Client: The target is a PIN domain protein from a Geodermatophilaceae toxin system: MIVLDASALLALIKQEPGWDVVATAAAAEDATVSSVNYSETLQKAARLGVQPELVDSHLDALGITVSQFGRLDARLAASFYRHGSDLSLGDRACLALARNLSSPAYTADRAWLNWASQLAVEVRVIRGAAT

The starting minibinder is: DRFARMAVKYLELIKRAKNPRIKRILERLRDIFIKASKRLKRLEDDDDDDDDDDDDGMSEEQLNRLLNFLESYHDLIVDIMKAE

Predicted starting complex, target first:
């Protein structure tokens, strides 16, 4: 199984670099996204004029499920908080889901690599560093 | 007829898919395509002959975006099948 963050979903919707990495990974194994990151995706998609139904069509096409942000996710996401870090609640929700599922987290945010070892979460970045 | 060509392409790919996961994705793409095509035709025809449970409120612009990304997913899946 793989876990996607909002940036990975937005790459699919916008067909940004890395969209093919996300789509290929979701074609190879079951994929899910936290309901927190799903909400972030809808909010950002609305700013681009993309309706929720179109976002859902991307999820349906690849069989991507939405996982509820439950009590276990919330406790783990709280334990991931570090004073002064750039990890939002949304970032920690994705990482907590990935750890609870023992599954890699896919993101466009290379900064997550700094946290992978500390949080015991495998992080896969969907695109390379800018050159 | 773009719709007829795409329907034939999906049917052929579904028959050839060896991987059950790829086959399910192709079936989902087909179903999404058919639904979008039916709605787009209703918008063109001014005909009030629809199942009301199909109306999710997508504009013609959103439906065209949907059809375009379905082509992108189709092309990606074809490439995956060639590598297998």
């Amino acid at each position: 199984m793989i876990v996607l963050d909002a940036s990975a979903l937005l790459a699919l919707i916008k067909q940004e670099p890395g969209w093919d990495v996300v789509a290929t990974a979701a074609a190879a194994e079951d994929a899910t996204v936290s309901s927190v990151n799903y909400s972030e995706t809808l909010q950002k998609a609305a700013r681009l004029g993309v309706q929720p139904e179109l976002v859902d069509s991307h999820l349906d096409a690849l069989g991507i499920t939405v996982s509820q942000f439950g009590r276990l996710d919330a406790r783990l996401a709280a334990s991931f908080y570090r004073h002064g870090s750039d990890l939002s609640l949304g970032d920690r929700a994705c990482l907590a889901l990935a750890r609870n599922l023992s599954s890699p987290a896919y993101t466009a945010d290379r900064a997550w690599l700094n946290w992978a070892s500390q949080l015991a979460v495998e992080v896969r970045v969907i695109r390379g560093a800018a050159t | 007829d773009r719709f007829a060509r795409m329907a034939v392409k999906y049917l052929e790919l579904i028959k050839r898919a060896k991987n059950p996961r790829i086959k399910r994705i192709l079936e989902r793409l087909r179903d999404i395509f058919i639904k979008a095509s039916k709605r787009l035709k209703r918008l063109e025809d001014d005909d009030d002959d629809d199942d009301d449970d199909d109306d999710d409120g997508m504009s013609e612009e959103q439906l065209n975006r949907l059809l375009n990304f379905l082509e992108s997913y189709h092309d990606l899946i074809v490439d995956i099948m060639k590598a297998e």

Where do they meet?

Consultant: Binder helix 2 runs along target A27 to D30, D60 and A61. The following loop meets target Q51 and E53, and helix 3 covers target W19, A23, L54, H58 and L62. All structures and binding outcomes here are computed, not measured.

Client: The first step is R21->K, M58->I and Y73->F. R21 in helix 2 forms a salt bridge with target D30, and loop residue M58 touches target E53. Y73 in helix 3 lies against target W19, A61 and L62, hydrogen-bonding to H58.

Consultant: Predicted binding is much weaker. K21 and I58 keep those partners, but F73 touches only target A23 and L62. Losing the hydroxyl's bond is a plausible cause, though no substitution is isolated.

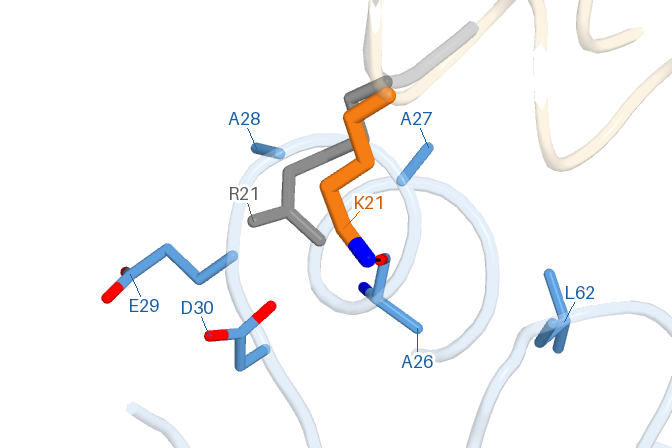
R21->K near target A26 to D30 and L62, with the old side chain gray, the new orange and the target blue. Dashes in these pictures mark polar contacts in a single prediction; the text goes by what most predictions agree on, which may be fewer bonds.

Client: Next come I32->F in helix 2, and F69->L and L76->F in helix 3. I32 touches target D60 and A61, F69 target L54 and H58, and L76 target W19 and A23.

Consultant: This is computed to be very unfavorable, and no reliable pose emerges. The new rings may crowd places that suit smaller side chains.

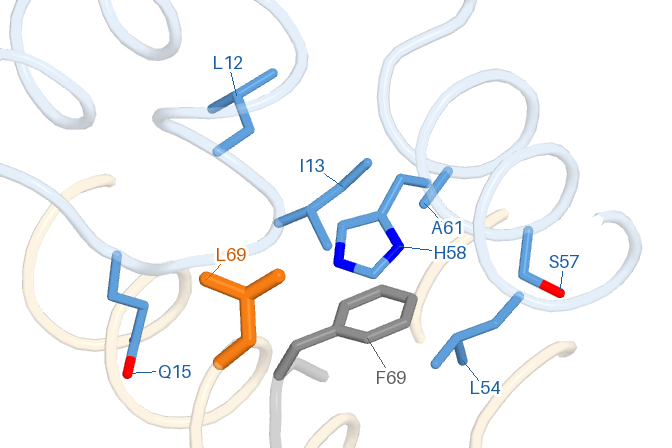
F69->L near target L54 and H58.

Client: What about I22->P and R28->Q in helix 2, with R65->K in helix 3? I22 grazes target A27, while the arginines contact target A61 and L54, respectively.

Consultant: They are predicted to destabilize the complex greatly, leaving its arrangement uncertain. Proline lacks a backbone amide hydrogen and may disrupt helix 2.

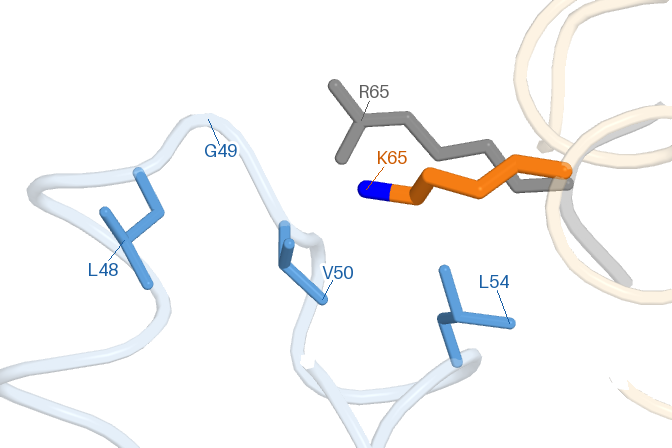
R65->K, laid onto the earlier pose, near target V50 and L54.

Client: And R28->I, F69->Y and I80->V? R28 touches target A61, F69 target L54 and H58, and I80, late in helix 3, target T24.

Consultant: Expect a much weaker binder. It sits differently: I28 moves to target W19 and D20, V80 loses steady contact, and Y69 hydrogen-bonds to target H58. The new tyrosine may compete for Y73's site.

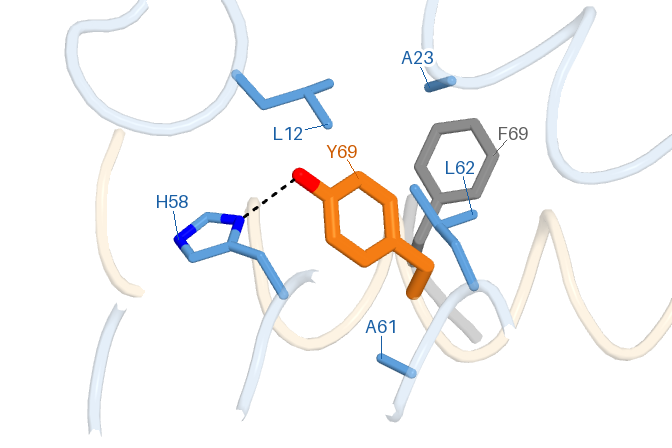
F69->Y near target A23, H58 and L62, with the old binder laid onto the new pose.

Client: Then R21->T, D56->N and R65->H? R21 pairs with target D30, loop residue D56 touches target E53, and R65 rests on target L54.

Consultant: Predicted binding is far weaker. H65 gains a bond to the backbone of target I13, but N56 only brushes its partner and T21 loses the salt bridge. Threonine probably lacks the reach and charge needed there.

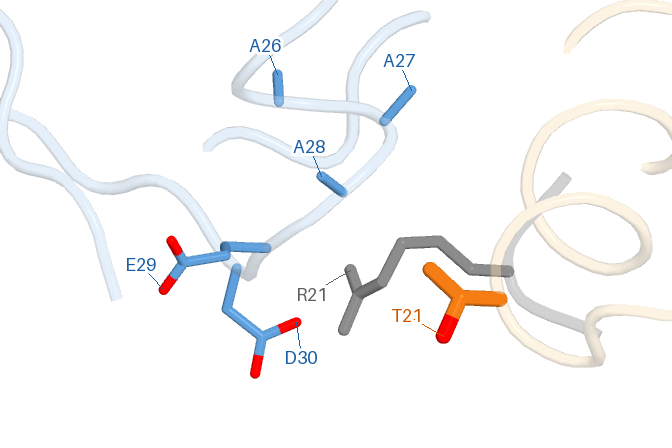
R21->T near target A27 and D30.

Client: How about R21->K, with Q62->L and L67->F in helix 3? R21 has its salt bridge, Q62 bonds to the backbone of target G49 and Q51, and L67 has no steady partner.

Consultant: The combination is computed to be unfavorable. K21 keeps the bridge and F67 stays off the interface. Binder L62 touches target Q51 and L54 without glutamine's hydrogen bonds, but the contacts don't establish that as the cause.

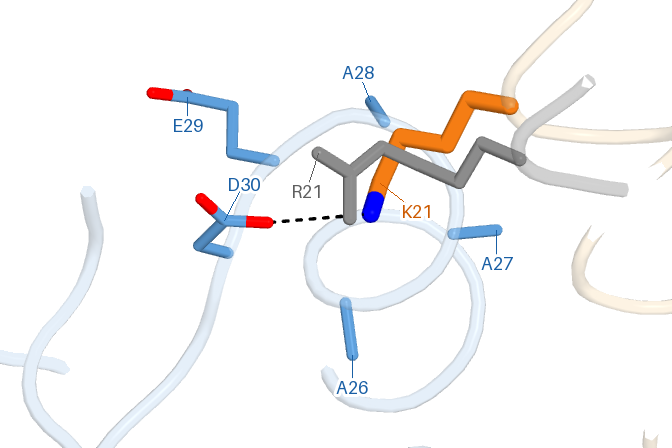
R21->K near target A27, E29 and D30.

Client: Next are D56->E, Q62->H and Y73->H. The old residues contact target E53, the G49 and Q51 backbone, and the patch around H58, respectively.

Consultant: This is expected to be a far weaker binder, with no dependable placement. A smaller, more polar histidine may fill Y73's largely hydrophobic site poorly.

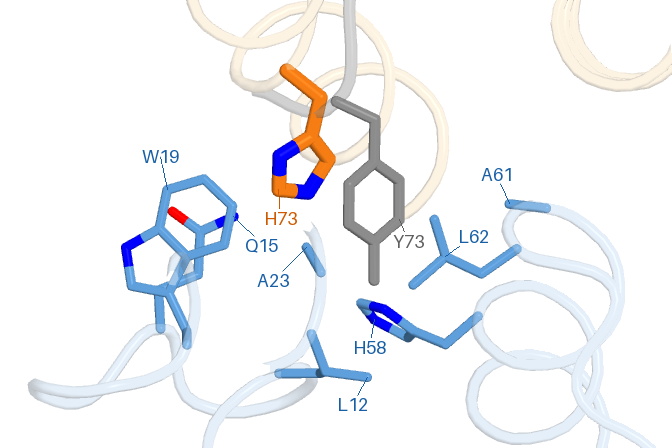
Y73->H, laid onto the earlier pose, near target W19, H58 and L62.

Client: What of Q62->R, L66->E and F69->L, all in helix 3? Q62 bonds to target G49 and Q51, L66 covers target L54 and S57, and F69 meets target L54 and H58.

Consultant: These are predicted to destabilize the complex severely. R62 retains only the bond to target G49, and L69 shifts to target Q15. E66 puts a charge against hydrophobic target L54, which is probably costly.

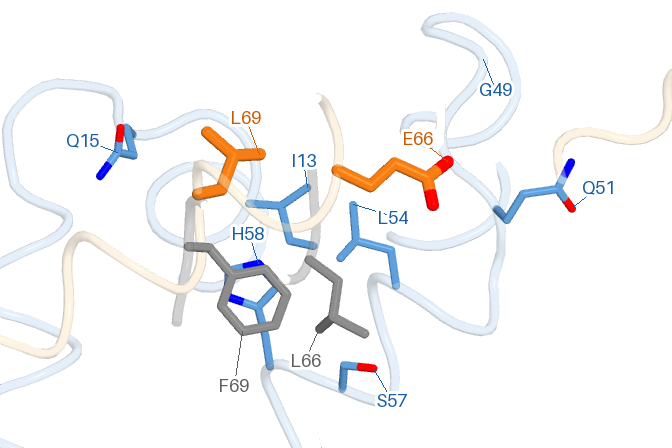
F69->L and L66->E near target Q15, L54 and S57.

Client: And G57->I, Q62->N and F69->A? The loop's G57 makes a backbone bond to target Q51, Q62 bonds to target G49 and Q51, and F69 lies on target L54 and H58.

Consultant: Predicted binding is stronger, and this becomes the running best. The backbone bonds persist, N62 and binder S59 each add a hydrogen bond to target Q51, and A69 only skims the surface. The shorter amide may organize this polar network better, though the other substitutions could contribute.

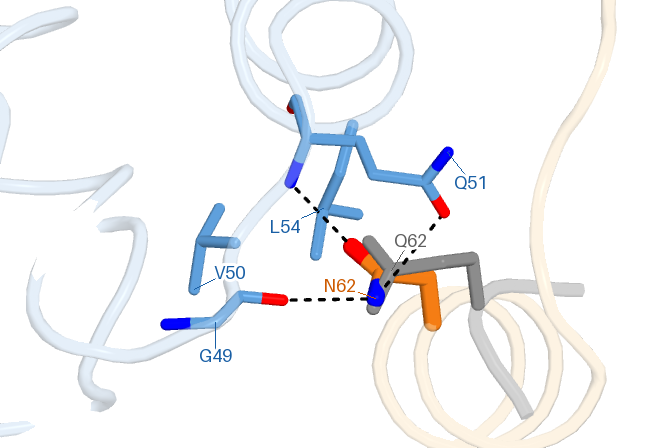
Q62->N near target G49, Q51 and L54.

Client: On that design, what about L29->M in helix 2, D54->E in the loop and I77->F in helix 3? L29 grazes target A61, I77 grazes target A27, and D54 has no steady partner.

Consultant: They are predicted to stabilize the complex, so all three join the running best. M29 lies against target A61 and L62, F77 against target A27 and L62, and E54 stays free. The longer hydrophobic side chains probably fill space left open before.

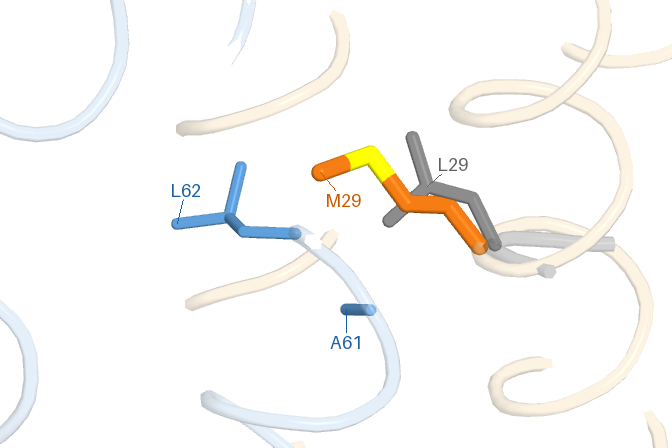
L29->M near target A61 and L62.

Client: Now R28->Q, L66->V and Y73->H? Here R28 bonds to the backbone of target D60, L66 touches target L54 and S57, and Y73 nestles among target L12, W19, A23, H58 and L62.

Consultant: Predicted binding is much weaker, without a trustworthy pose. Shrinking two central helix 3 residues may remove too much hydrophobic packing.

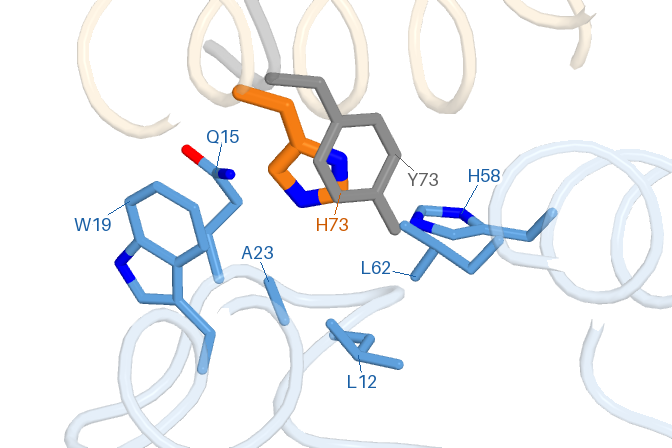
Y73->H near target L12, W19 and H58.

Client: What about F3->P in helix 1, D55->F in the loop and N64->R in helix 3? None of the old residues steadily touches the target.

Consultant: Predicted binding is essentially unchanged, so the running best stays. The replacements also lie off the interface, which probably explains it, although N62 loses a bond to target Q51.

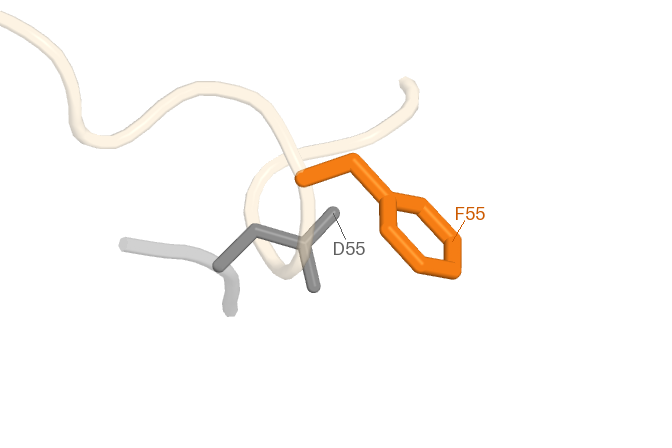
D55->F, with the old binder laid onto the new pose and no target residue close enough to draw.

Client: And I22->V and K35->R in helix 2, with M81->V in helix 3? I22 brushes target A27, and the others lack steady contacts.

Consultant: The computed effect is about neutral, and nothing carries forward. These positions remain peripheral, presumably making them tolerant. Binder I80 loses its contact with target T24 at no evident cost.

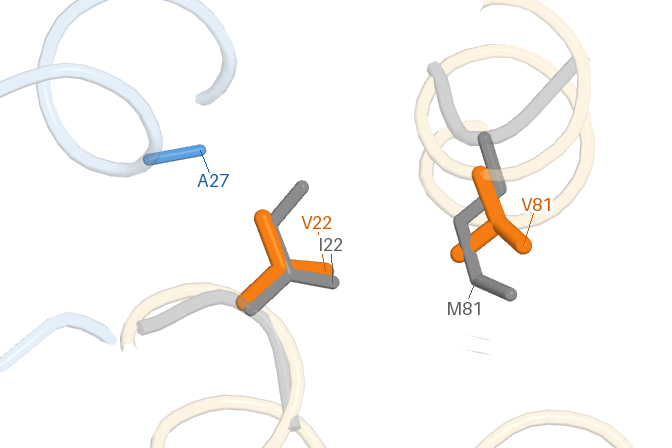
I22->V and M81->V, shown with target A27.

Client: Next, R21->K, I57->H and N62->L. R21 pairs with target D30 and bonds to the nearby backbone, I57 grazes target Q51, and N62 bonds to target G49 and Q51.

Consultant: Expect a comparable binder, leaving the running best in place. K21 keeps the salt bridge. Binder L62 touches target V50 and Q51, but the hydrogen bonds from positions 62 and 59 vanish. A new bridge between binder R39 and target E53 may compensate.

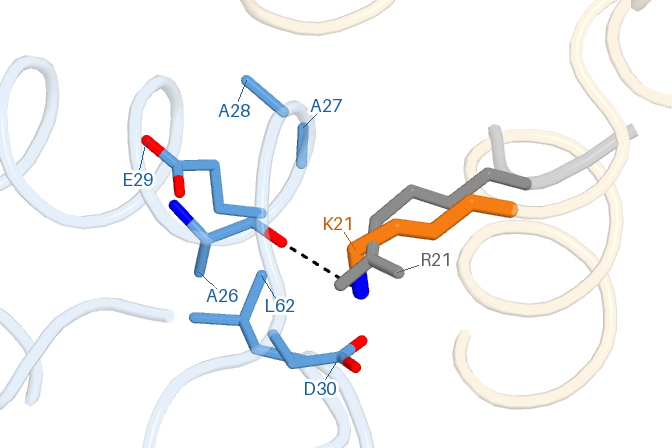
R21->K near target A26 and D30.

Client: How do R65->Q, A69->V and S72->D fare in helix 3? R65 lies on target V50 and L54, A69 skims target Q15 and H58, and S72 bonds to target Q15.

Consultant: Predicted binding stays level, so they aren't kept. D72 loses that bond, while Q65 bonds to the backbone of target I13 and V69 contacts target Q15 and H58 more fully. Gains and losses may cancel.

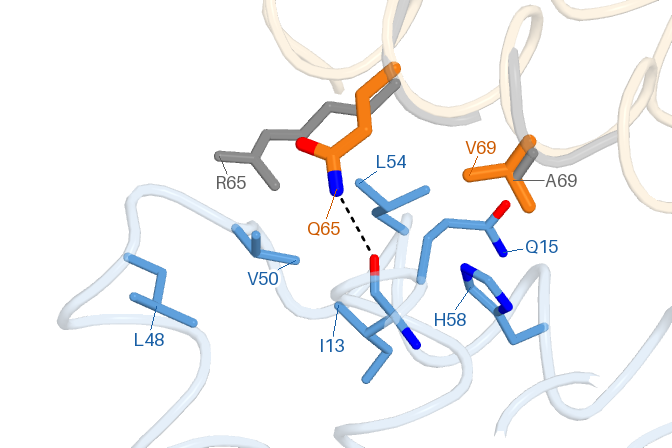
R65->Q and A69->V near target I13, Q15, L54 and H58.

Client: Then R21->E, R28->M and F77->M? R21 pairs with target D30, R28 bonds to target D60, and F77 covers target A27 and L62.

Consultant: This step is computed to be highly unfavorable, and the binder finds no convincing position. E21 would face the like charge of target D30, so repulsion is a likely contributor.

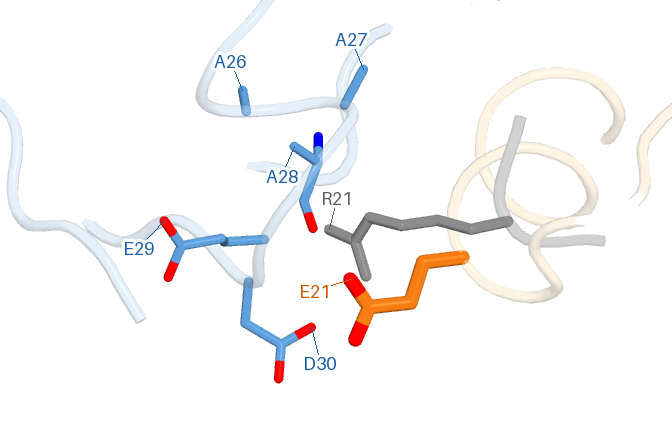
R21->E near target E29 and D30.

Client: What about R21->G, I22->L and N62->L? R21 holds target D30 and the nearby backbone, I22 grazes target A27, and N62 bonds to target G49 and Q51.

Consultant: A much weaker binder is expected. G21 has no steady contact, L22 remains marginal, and binder L62 touches target Q51 and L54 without hydrogen bonds. Since N62->L is tolerated alongside K21, losing the positive side chain at 21 is the likelier cause.

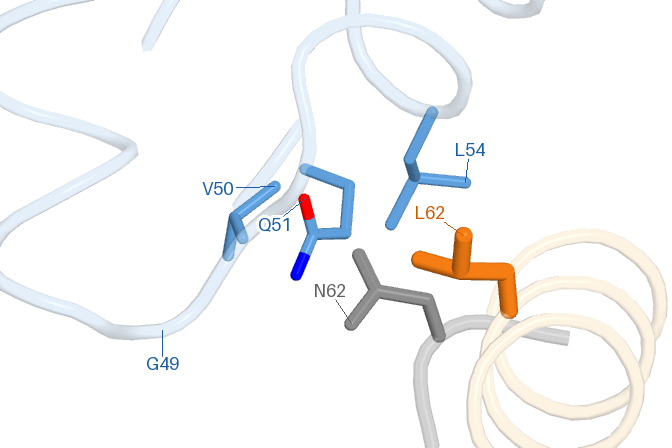
N62->L near target G49, Q51 and L54.

Client: And D56->Y, A69->Y and F77->V? D56 sits by the like-charged target E53, A69 skims target Q15 and H58, and F77 rests on target A27 and L62.

Consultant: Predicted binding is weaker. Y56 hardly reaches its neighbor, while Y69 gains packing and a bond to the backbone of target I13. However, V77 and M29 both lose target L62, which may outweigh those gains.

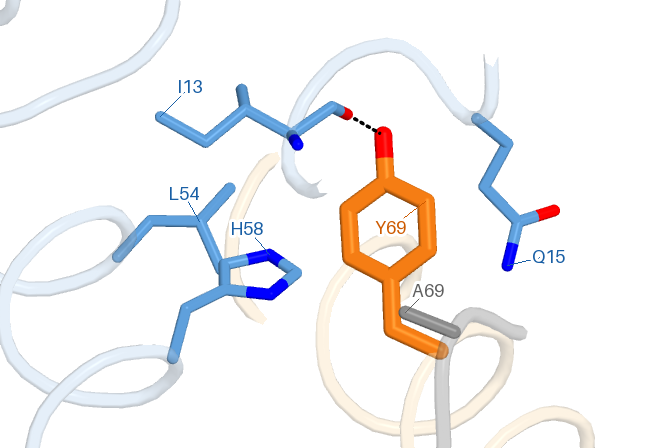
A69->Y near target I13, Q15, L54 and H58.

Client: What of I22->V, R28->N and N62->Q? I22 brushes target A27, R28 bonds to the backbone of target D60, and N62 bonds to target G49 and Q51.

Consultant: Computed binding is about the same, and the running best stands. V22 stays marginal, while N28 and Q62 preserve the bonds to the target backbone, which probably explains the tolerance.

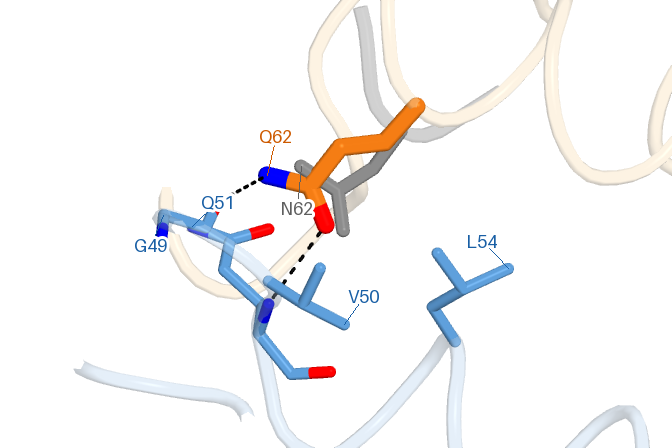
N62->Q near target G49, V50 and Q51.

Client: Which design is best overall?

Consultant: The one from the tenth step, carrying L29->M, D54->E, G57->I, Q62->N, F69->A and I77->F. Its interface is confidently modelled, and its predicted binding is stronger than the starting design's. Its sequence is: DRFARMAVKYLELIKRAKNPRIKRILERMRDIFIKASKRLKRLEDDDDDDDDDEDDIMSEENLNRLLNALESYHDLFVDIMKAE

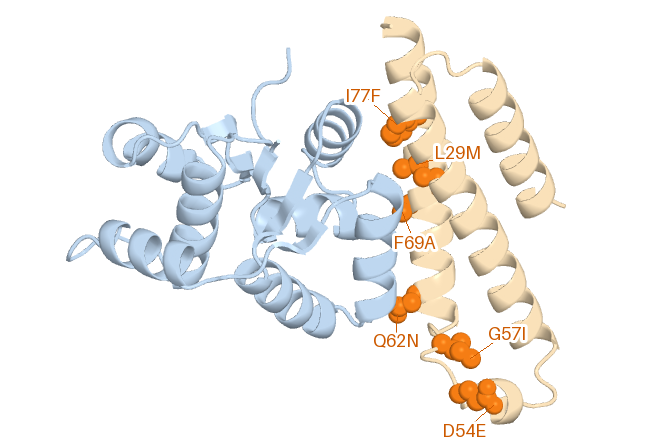
The final complex, with the target pale blue, the binder pale orange and side chains that differ from the start as orange spheres.

Client: So what does this target want from a binder?

Consultant: Substitutions come in groups, so individual preferences are inferences. The predictions favor a hydrophobic center: tyrosine at binder position 73, bonding to target H58, leucine at 66 against target L54, and large nonpolar residues such as M29 and F77 around target L62.

At one edge, they favor arginine or lysine at 21, facing target D30. At the other, an amide at binder position 62 suits target G49 and Q51, though leucine is tolerated in one combination. Position 69 can be small.

They argue against short or acidic residues at 21, proline in helix 2, a negative charge at 66, replacing Y73 and shrinking F77.